Interviewer: The target is the bacterial RNA-binding protein Hfq: MGKAINLQDMFLNQVRKEGIGVTIYLMNSVQLRGLVRGFDAFTVLLDTPGKPTQLVYKHAVASIVPSRPIGGGRGHDEHPEEHQTEE

The starting design is a nanobody: QVQLQESGGGLVAAGGSLRLSCAASGNISSFLLMGWYRQAPGKERELVASIFSGGGTNYADSVKGRFTISRDNAKNTVYLAMASLKPEDTAVYYCAAYSTPGGPNTLDLRKVYIYWGQGTQVTVSS

Here is the predicted structure of the unmutated complex.
Amino acid sequence: MGKAINLQDMFLNQVRKEGIGVTIYLMNSVQLRGLVRGFDAFTVLLDTPGKPTQLVYKHAVASIVPSRPIGGGRGHDEHPEEHQTEE
Amino acid sequence: QVQLQESGGGLVAAGGSLRLSCAASGNISSFLLMGWYRQAPGKERELVASIFSGGGTNYADSVKGRFTISRDNAKNTVYLAMASLKPEDTAVYYCAAYSTPGGPNTLDLRKVYIYWGQGTQVTVSS
């Protein structure tokens, strides 16, 4: 088997580089919002204004939703304080 | 369902250029990531370049500065412009597309679908 793409790491690196805010949905349906500060093989650091940086284990992550399309290039997101109610 | 068809491969002299295309039949807006892999004889398939639906790109170190990936979401097509080709670029090039249930901008690790093209041969002669 050749060198496999690590889709999660590529996604995390891109949102970190572009300053795109994310909502991380955990396997237990908990939602975490913030900016990706960094990550390693096992964890993600998520930064939300006015709160301590959260350490999120990668194995607990179900999905990651960016606040805008990756690669859009429209300047840096603010931390997402305002949010629409979802069903 | 989704089918990917590559084109643009062939024989080219070292230092030359080729442009690969990969057309998807189906709803391309549901792909989070599209890209190109290559596999040379006796070697493992390796990522060459990838592009997110919004345009963020990634390149293998061996092709940076020589290859350019681009994407036309309206045409469901991804392109690989290859310049300054070397004999070591000789390989079968495969188009790949990744989708998840959350649409083209969401990473959903619970269900990732990977689609592959049939491959197109690129041969670079010295």

How does it sit?

Designer: The structures and binding outcomes here are all computer predictions, not measurements. Numbering runs sequentially along each chain. The binder's Leu32, Leu33, Phe52 and Tyr98 cover a hydrophobic patch formed by Hfq's Ile5 and its helix residues Leu7, Met10 and Phe11. CDR3 runs alongside a target strand, with binder Leu107 and Leu109 making backbone hydrogen bonds to Hfq's Ile64 and Ala62. In CDR2, Gly54 and Gly55 bond to the target's loop backbone at Gly72 and Ile70.

Interviewer: What does the binder mutation F52Q do?

Designer: It brings a predicted loss. The CDR2 phenylalanine rests against Hfq's Met10, Phe11, Gln14 and Ile70, and with glutamine there is no reliable pose. A polar amide probably suits that largely greasy surface poorly.

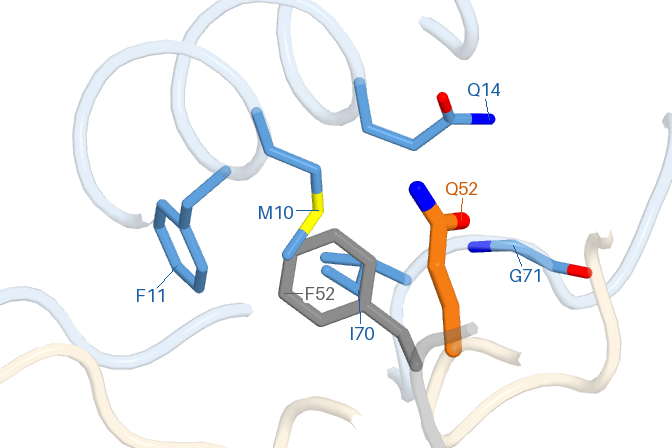
F52Q beside Hfq's Met10, Phe11, Gln14 and Ile70, with the old side chain gray, the new one orange and target residues blue. Here and below, any dashes link polar atoms that lie close in one sampled model; the text follows the consensus of the predictions, so the two can differ.

Interviewer: And T57S, also in CDR2?

Designer: Predicted binding is essentially unchanged. Threonine only grazes Hfq's Gln14 and serine makes no consistent contact, so the missing methyl group seems to matter little.

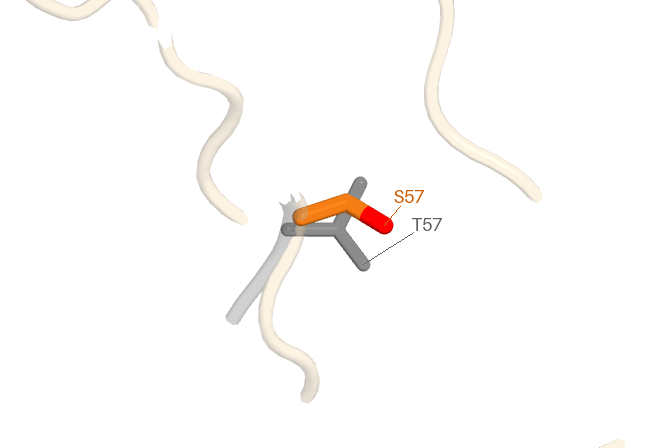
T57S, with no target residue near enough to draw.

Interviewer: What about N105F with L107N, in CDR3?

Designer: That is a much poorer predicted binder, with no dependable pose. Binder Asn105 touches Hfq's Pro69, while Leu107 nestles among the target's Leu7, Gln8, Phe11 and Ile64. Putting a polar asparagine in that hydrophobic niche is the likelier cause, though the mutations come together.

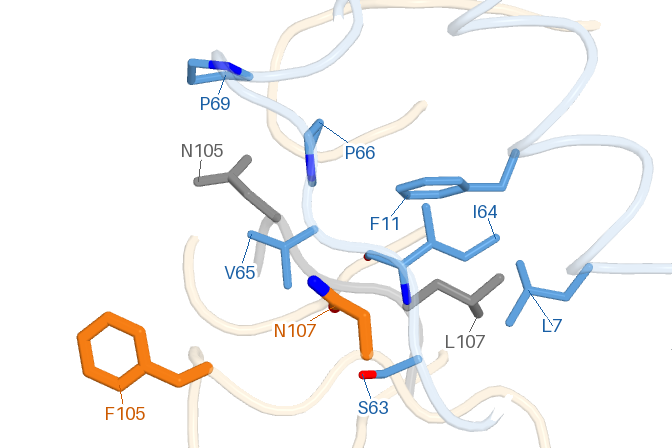
L107N and N105F laid onto the earlier pose, near Hfq's Leu7, Phe11, Ile64 and Pro69.

Interviewer: How does N105Y fare alone?

Designer: The modelled interaction holds about level. Tyrosine lies against Hfq's Pro69 as asparagine does, although binder Gly55 loses its backbone bond to the target's Ile70. A ring evidently fits here without an obvious benefit.

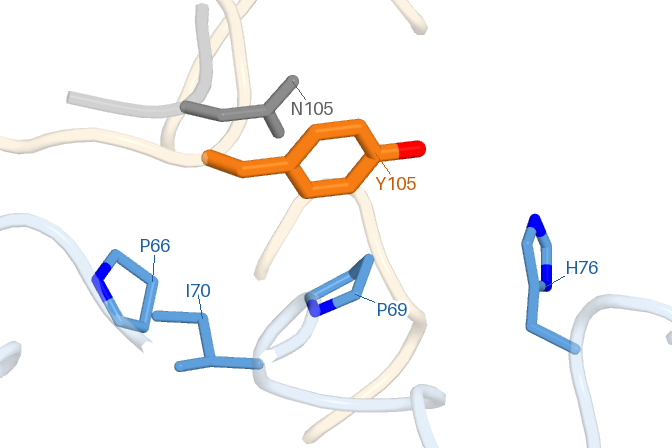
N105Y near Hfq's Pro66, Pro69 and Ile70.

Interviewer: Next is G54T with L107I.

Designer: The pair gives a large predicted loss. No trustworthy pose remains to show what becomes of the backbone bonds to Hfq's Gly72 and Ile64. Both new side chains branch close to the backbone, which could strain the CDR2 turn or spoil the fit against the target's Leu7 and Phe11.

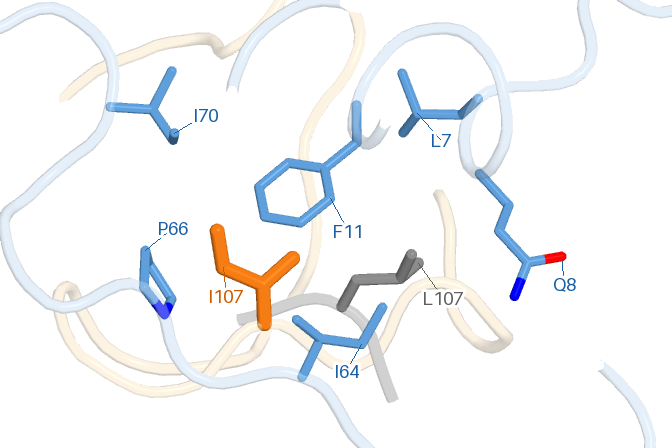
L107I near Hfq's Leu7, Gln8, Phe11 and Ile64.

Interviewer: And G54T with G56V?

Designer: This is expected to reduce affinity. Binder Gly54 bonds to Hfq's Gly72, and Gly56 skims the target's Gln14, Glu18, Ile70 and Gly71. The variant has no convincing pose, perhaps because two branched residues restrict a turn that glycines leave flexible.

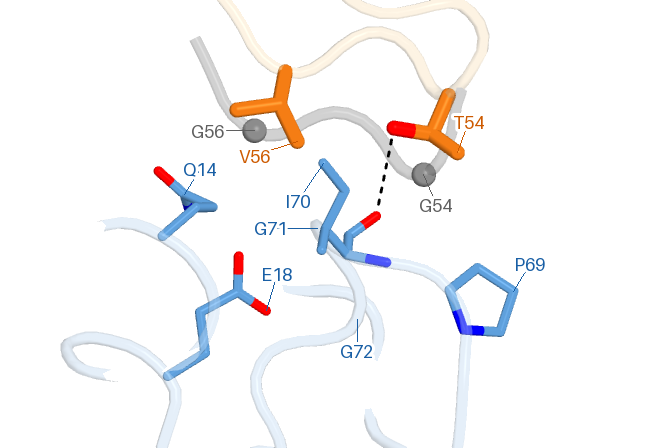
G56V and G54T near Hfq's Gln14, Glu18, Ile70 and Gly72.

Interviewer: What happens with L33P and N105I?

Designer: The modelled interaction gets far weaker, and the pose is uncertain. Leu33 in CDR1 covers Hfq's Leu7 and Met10. Proline would shorten that reach and remove a backbone NH, though the isoleucine replacing asparagine near the target's Pro69 may contribute too.

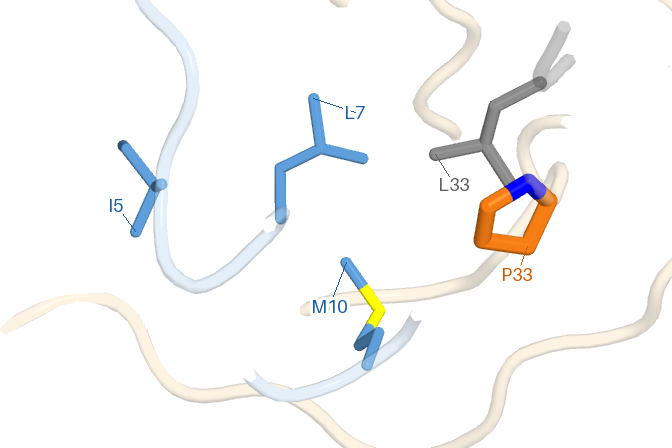
L33P beside Hfq's Ile5, Leu7 and Met10.

Interviewer: How about G54Q with L107M?

Designer: It is a poorer predicted binder, without a reliable pose. Methionine is hydrophobic but may fill the niche by Hfq's Phe11 and Ile64 less snugly than leucine. Glutamine could also disturb the bond to the target's Gly72, and the effects can't be separated.

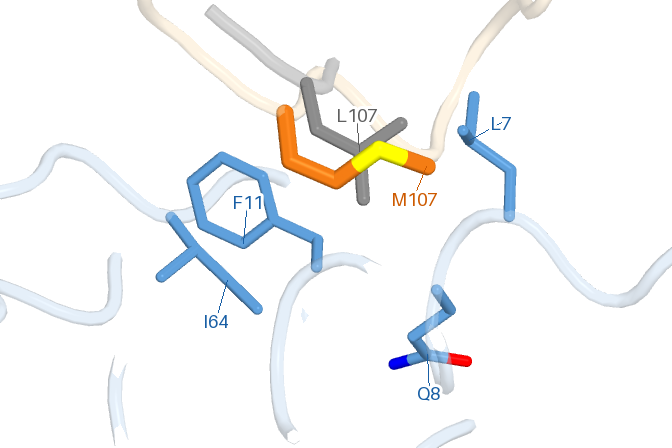
L107M among Hfq's Leu7, Gln8, Phe11 and Ile64.

Interviewer: And G54L with L107I?

Designer: Predicted binding falls sharply, again leaving no clear pose. Both pairs containing L107I fare this badly, which suggests that leucine's shape matters against Hfq's Leu7 and Phe11. Each also replaces binder Gly54, so that remains an inference.

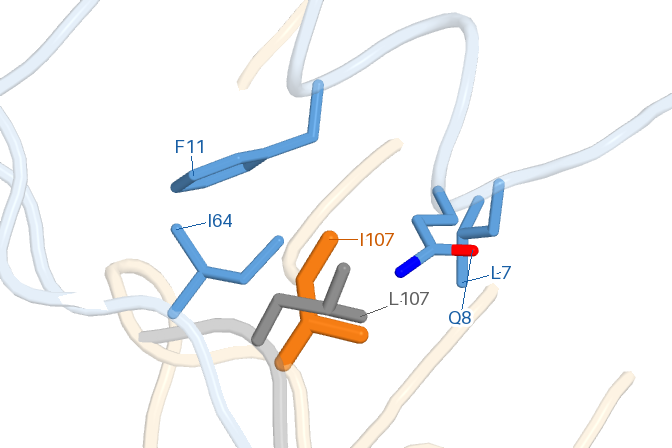
L107I beside Hfq's Leu7, Gln8, Phe11 and Ile64.

Interviewer: What comes of G54T with R110T?

Designer: A predicted loss, with the pose unresolved. Arg110 in CDR3 lies against Hfq's Met27 and Ala62, and threonine may be too short to do likewise. G54T, at the contact with the target's Gly72, has now appeared in several weaker predicted binders and could also be responsible.

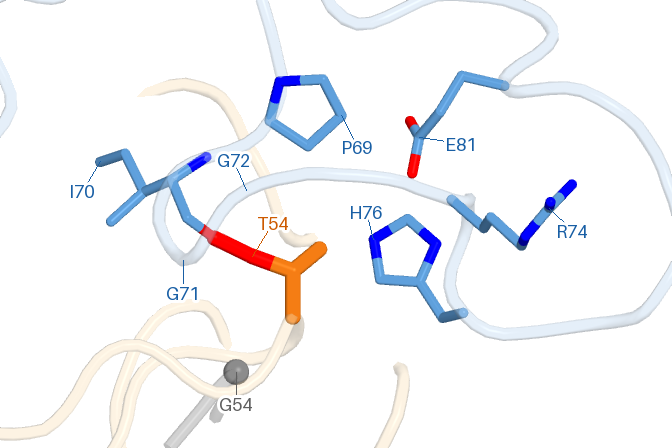
G54T near Hfq's Pro69, Ile70, Gly71 and Gly72.

Interviewer: The next step combines N105Y and L109M.

Designer: That gives a predicted gain, and it becomes the current lead. Methionine keeps leucine's contacts with Hfq's Gln8 and Val61 and the backbone bond to Ala62, while also packing against the target's Lys58 and Ala62. Tyrosine stays on Hfq's Pro69, and binder Gly55 again loses its bond. Since N105Y alone changes little, the longer, more flexible methionine probably supplies the benefit.

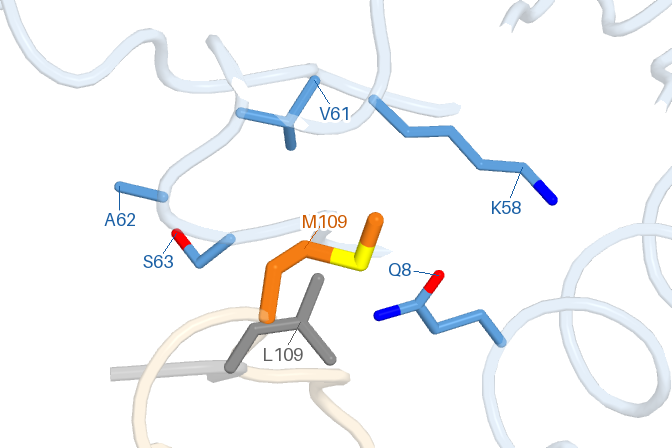
L109M among Hfq's Gln8, Lys58, Val61 and Ala62.

Interviewer: On that lead, what does R110H do?

Designer: It is expected to enhance affinity, and the current lead now carries all three mutations. Arginine leans on Hfq's Met27, whereas histidine hydrogen-bonds to the backbone of the target's Val61. That may secure CDR3 beside the strand, outweighing binder Asn58's lost contact with Hfq's Met10.

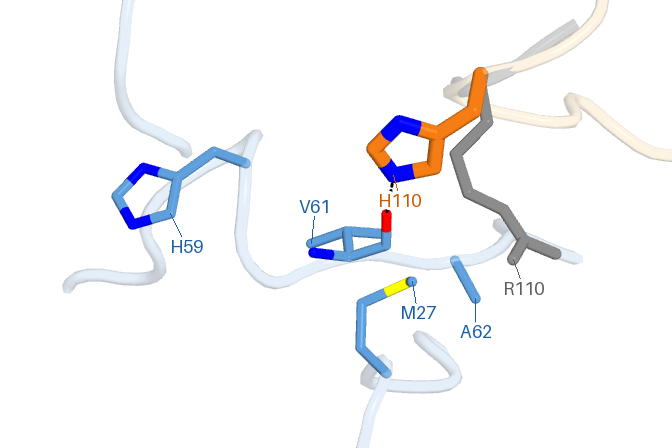
R110H near Hfq's Met27, His59, Val61 and Ala62.

Interviewer: What about F52I?

Designer: The modelled interaction becomes much weaker. Isoleucine still touches Hfq's Met10, Phe11 and Ile70 but misses Gln14, and the pose shifts. Binder Tyr98 and Val112 leave the target's Leu7, while Leu33 and Ser50 pick up its Ile5. Taken with F52Q, this suggests the site needs the broad ring, beyond hydrophobicity alone.

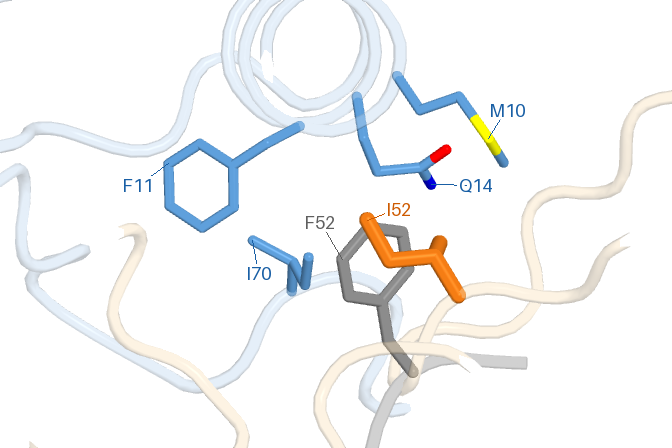
F52I beside Hfq's Met10, Phe11, Gln14 and Ile70.

Interviewer: And T57N with Y105G?

Designer: Together they make a poorer predicted binder. Asparagine loses threonine's faint touch on Hfq's Gln14, and glycine gives up the packing on the target's Pro69. Binder Tyr37 and Tyr98 gain bonds to the backbone of Hfq's Ile5, apparently without compensating. Lost packing or a looser CDR3 is plausible, though neither mutation is isolated.

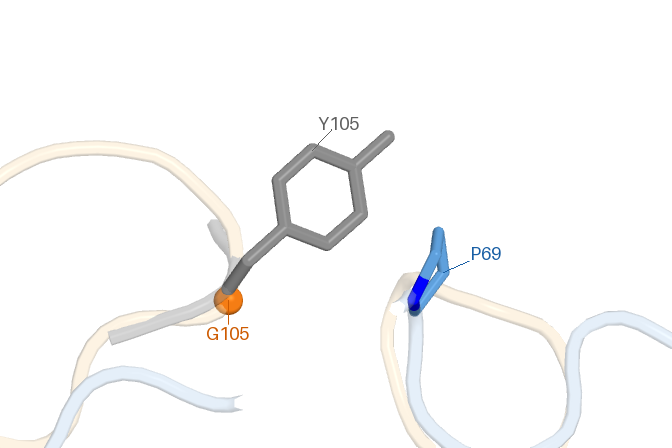
Y105G near Hfq's Pro69.

Interviewer: How do G54F and Y98H turn out?

Designer: They make no real difference to predicted binding, so the current lead stays. Phenylalanine trades glycine's bond to Hfq's Gly72 for packing on the target's Phe11, Gln14, Val15, Ile20 and Pro66. Histidine keeps tyrosine's contacts with Hfq's Ile5 and Leu7. Gains and losses may cancel, but glycine is evidently not essential at binder position 54.

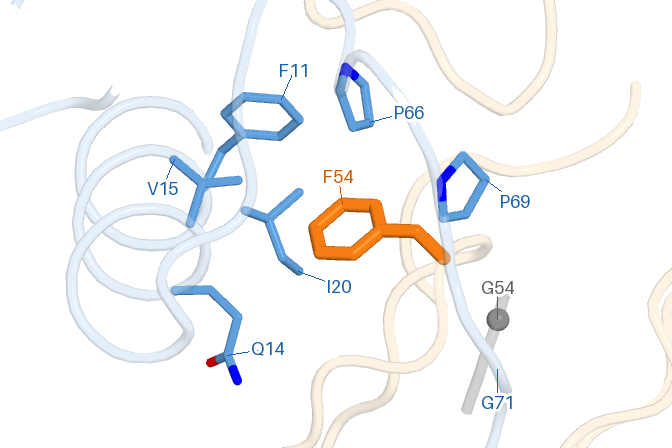
G54F near Hfq's Phe11, Gln14, Val15, Ile20 and Pro66.

Interviewer: What if Y105N and H110R restore those original residues?

Designer: The modelled interaction is about as strong as the current lead's, which is kept. Asparagine still meets Hfq's Pro69, and arginine returns to the target's Met27, now bonding to its His59 backbone instead of Val61. Only L109M remains from the starting design's mutations, which supports its value and makes histidine's advantage less certain.

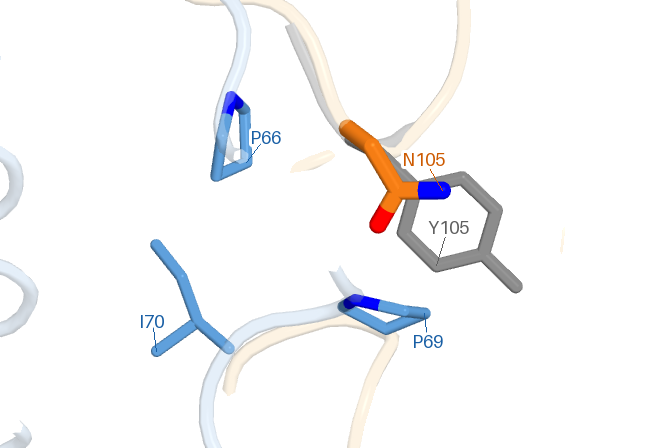
Y105N near Hfq's Pro66, Pro69 and Ile70.

Interviewer: And F52M with L107G?

Designer: That produces a large predicted loss and no credible pose. Methionine removes the ring lying on Hfq's Met10 and Phe11, and glycine would empty the niche by the target's Leu7 and Ile64. Either could be costly.

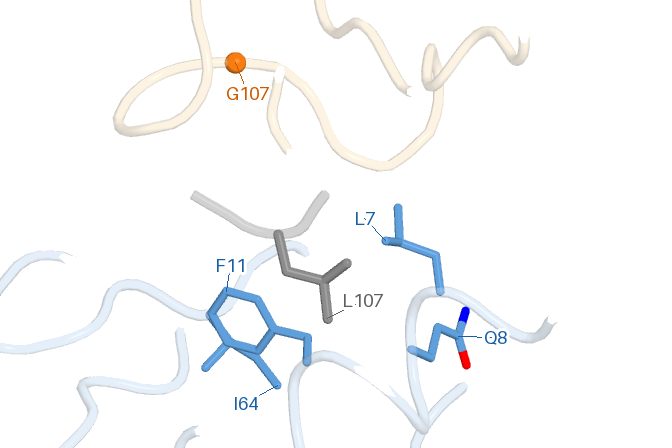
L107G laid onto the earlier pose, beside Hfq's Leu7, Gln8, Phe11 and Ile64.

Interviewer: What does Y98P do?

Designer: It is expected to reduce affinity greatly, and no firm pose emerges. Tyrosine, at the base of CDR3, covers Hfq's Ile5 and Leu7. Histidine is tolerated there alongside G54F, so proline probably hurts by removing the flat aromatic face, distorting the backbone, or both.

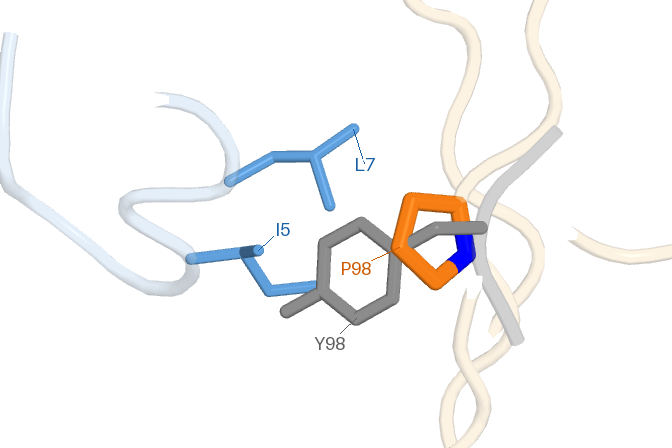
Y98P beside Hfq's Ile5 and Leu7.

Interviewer: And D108G?

Designer: The modelled interaction gets weaker. Aspartate and glycine both merely brush Hfq's Ala62 and Ser63, and binder Tyr37 even gains contacts with the target's Ala4 and Ile5, so the contacts don't explain it. Glycine might loosen the CDR3 stretch that pairs with the strand.

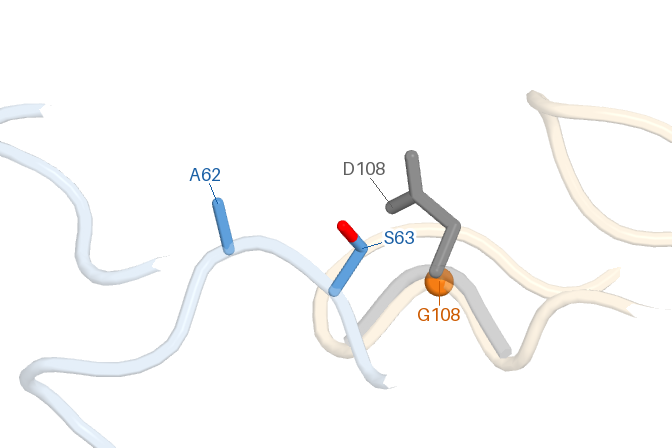
D108G near Hfq's Ala62 and Ser63.

Interviewer: Which design comes out best overall?

Designer: The one carrying N105Y, L109M and R110H: QVQLQESGGGLVAAGGSLRLSCAASGNISSFLLMGWYRQAPGKERELVASIFSGGGTNYADSVKGRFTISRDNAKNTVYLAMASLKPEDTAVYYCAAYSTPGGPYTLDMHKVYIYWGQGTQVTVSS

It is a much better predicted binder than the starting design, though its modelled interface is only moderately confident.

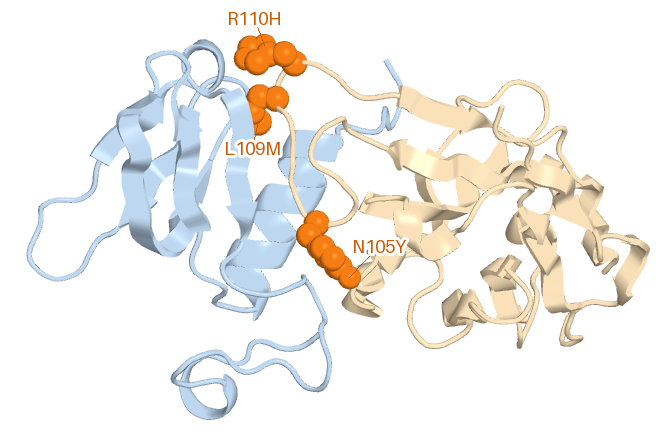
The final complex, with Hfq pale blue, the binder pale orange and the side chains that differ from the start as orange spheres.

Interviewer: So what does this target want from a binder?

Designer: The predictions favor hydrophobic cover over Hfq's Ile5, Leu7, Met10 and Phe11. On the binder, that means phenylalanine at 52, an aromatic ring at 98, and the leucines at 32, 33 and 107 kept, although 32 is never varied and the other two change only in pairs.

They also favor CDR3 paired with the target's strand through the backbones of binder residues 107 and 109. Methionine at 109, reaching Hfq's Lys58, is the best-supported improvement. Binder position 110 suits histidine, or perhaps arginine, able to bond to the target's backbone, and 105 accepts asparagine or tyrosine against Hfq's Pro69.

They disfavor polar or smaller replacements at binder positions 52 and 107, proline at 98 and probably 33, and glycine at 108 and probably 105. Branched residues in the CDR2 turn also look risky, though phenylalanine can fit at 54.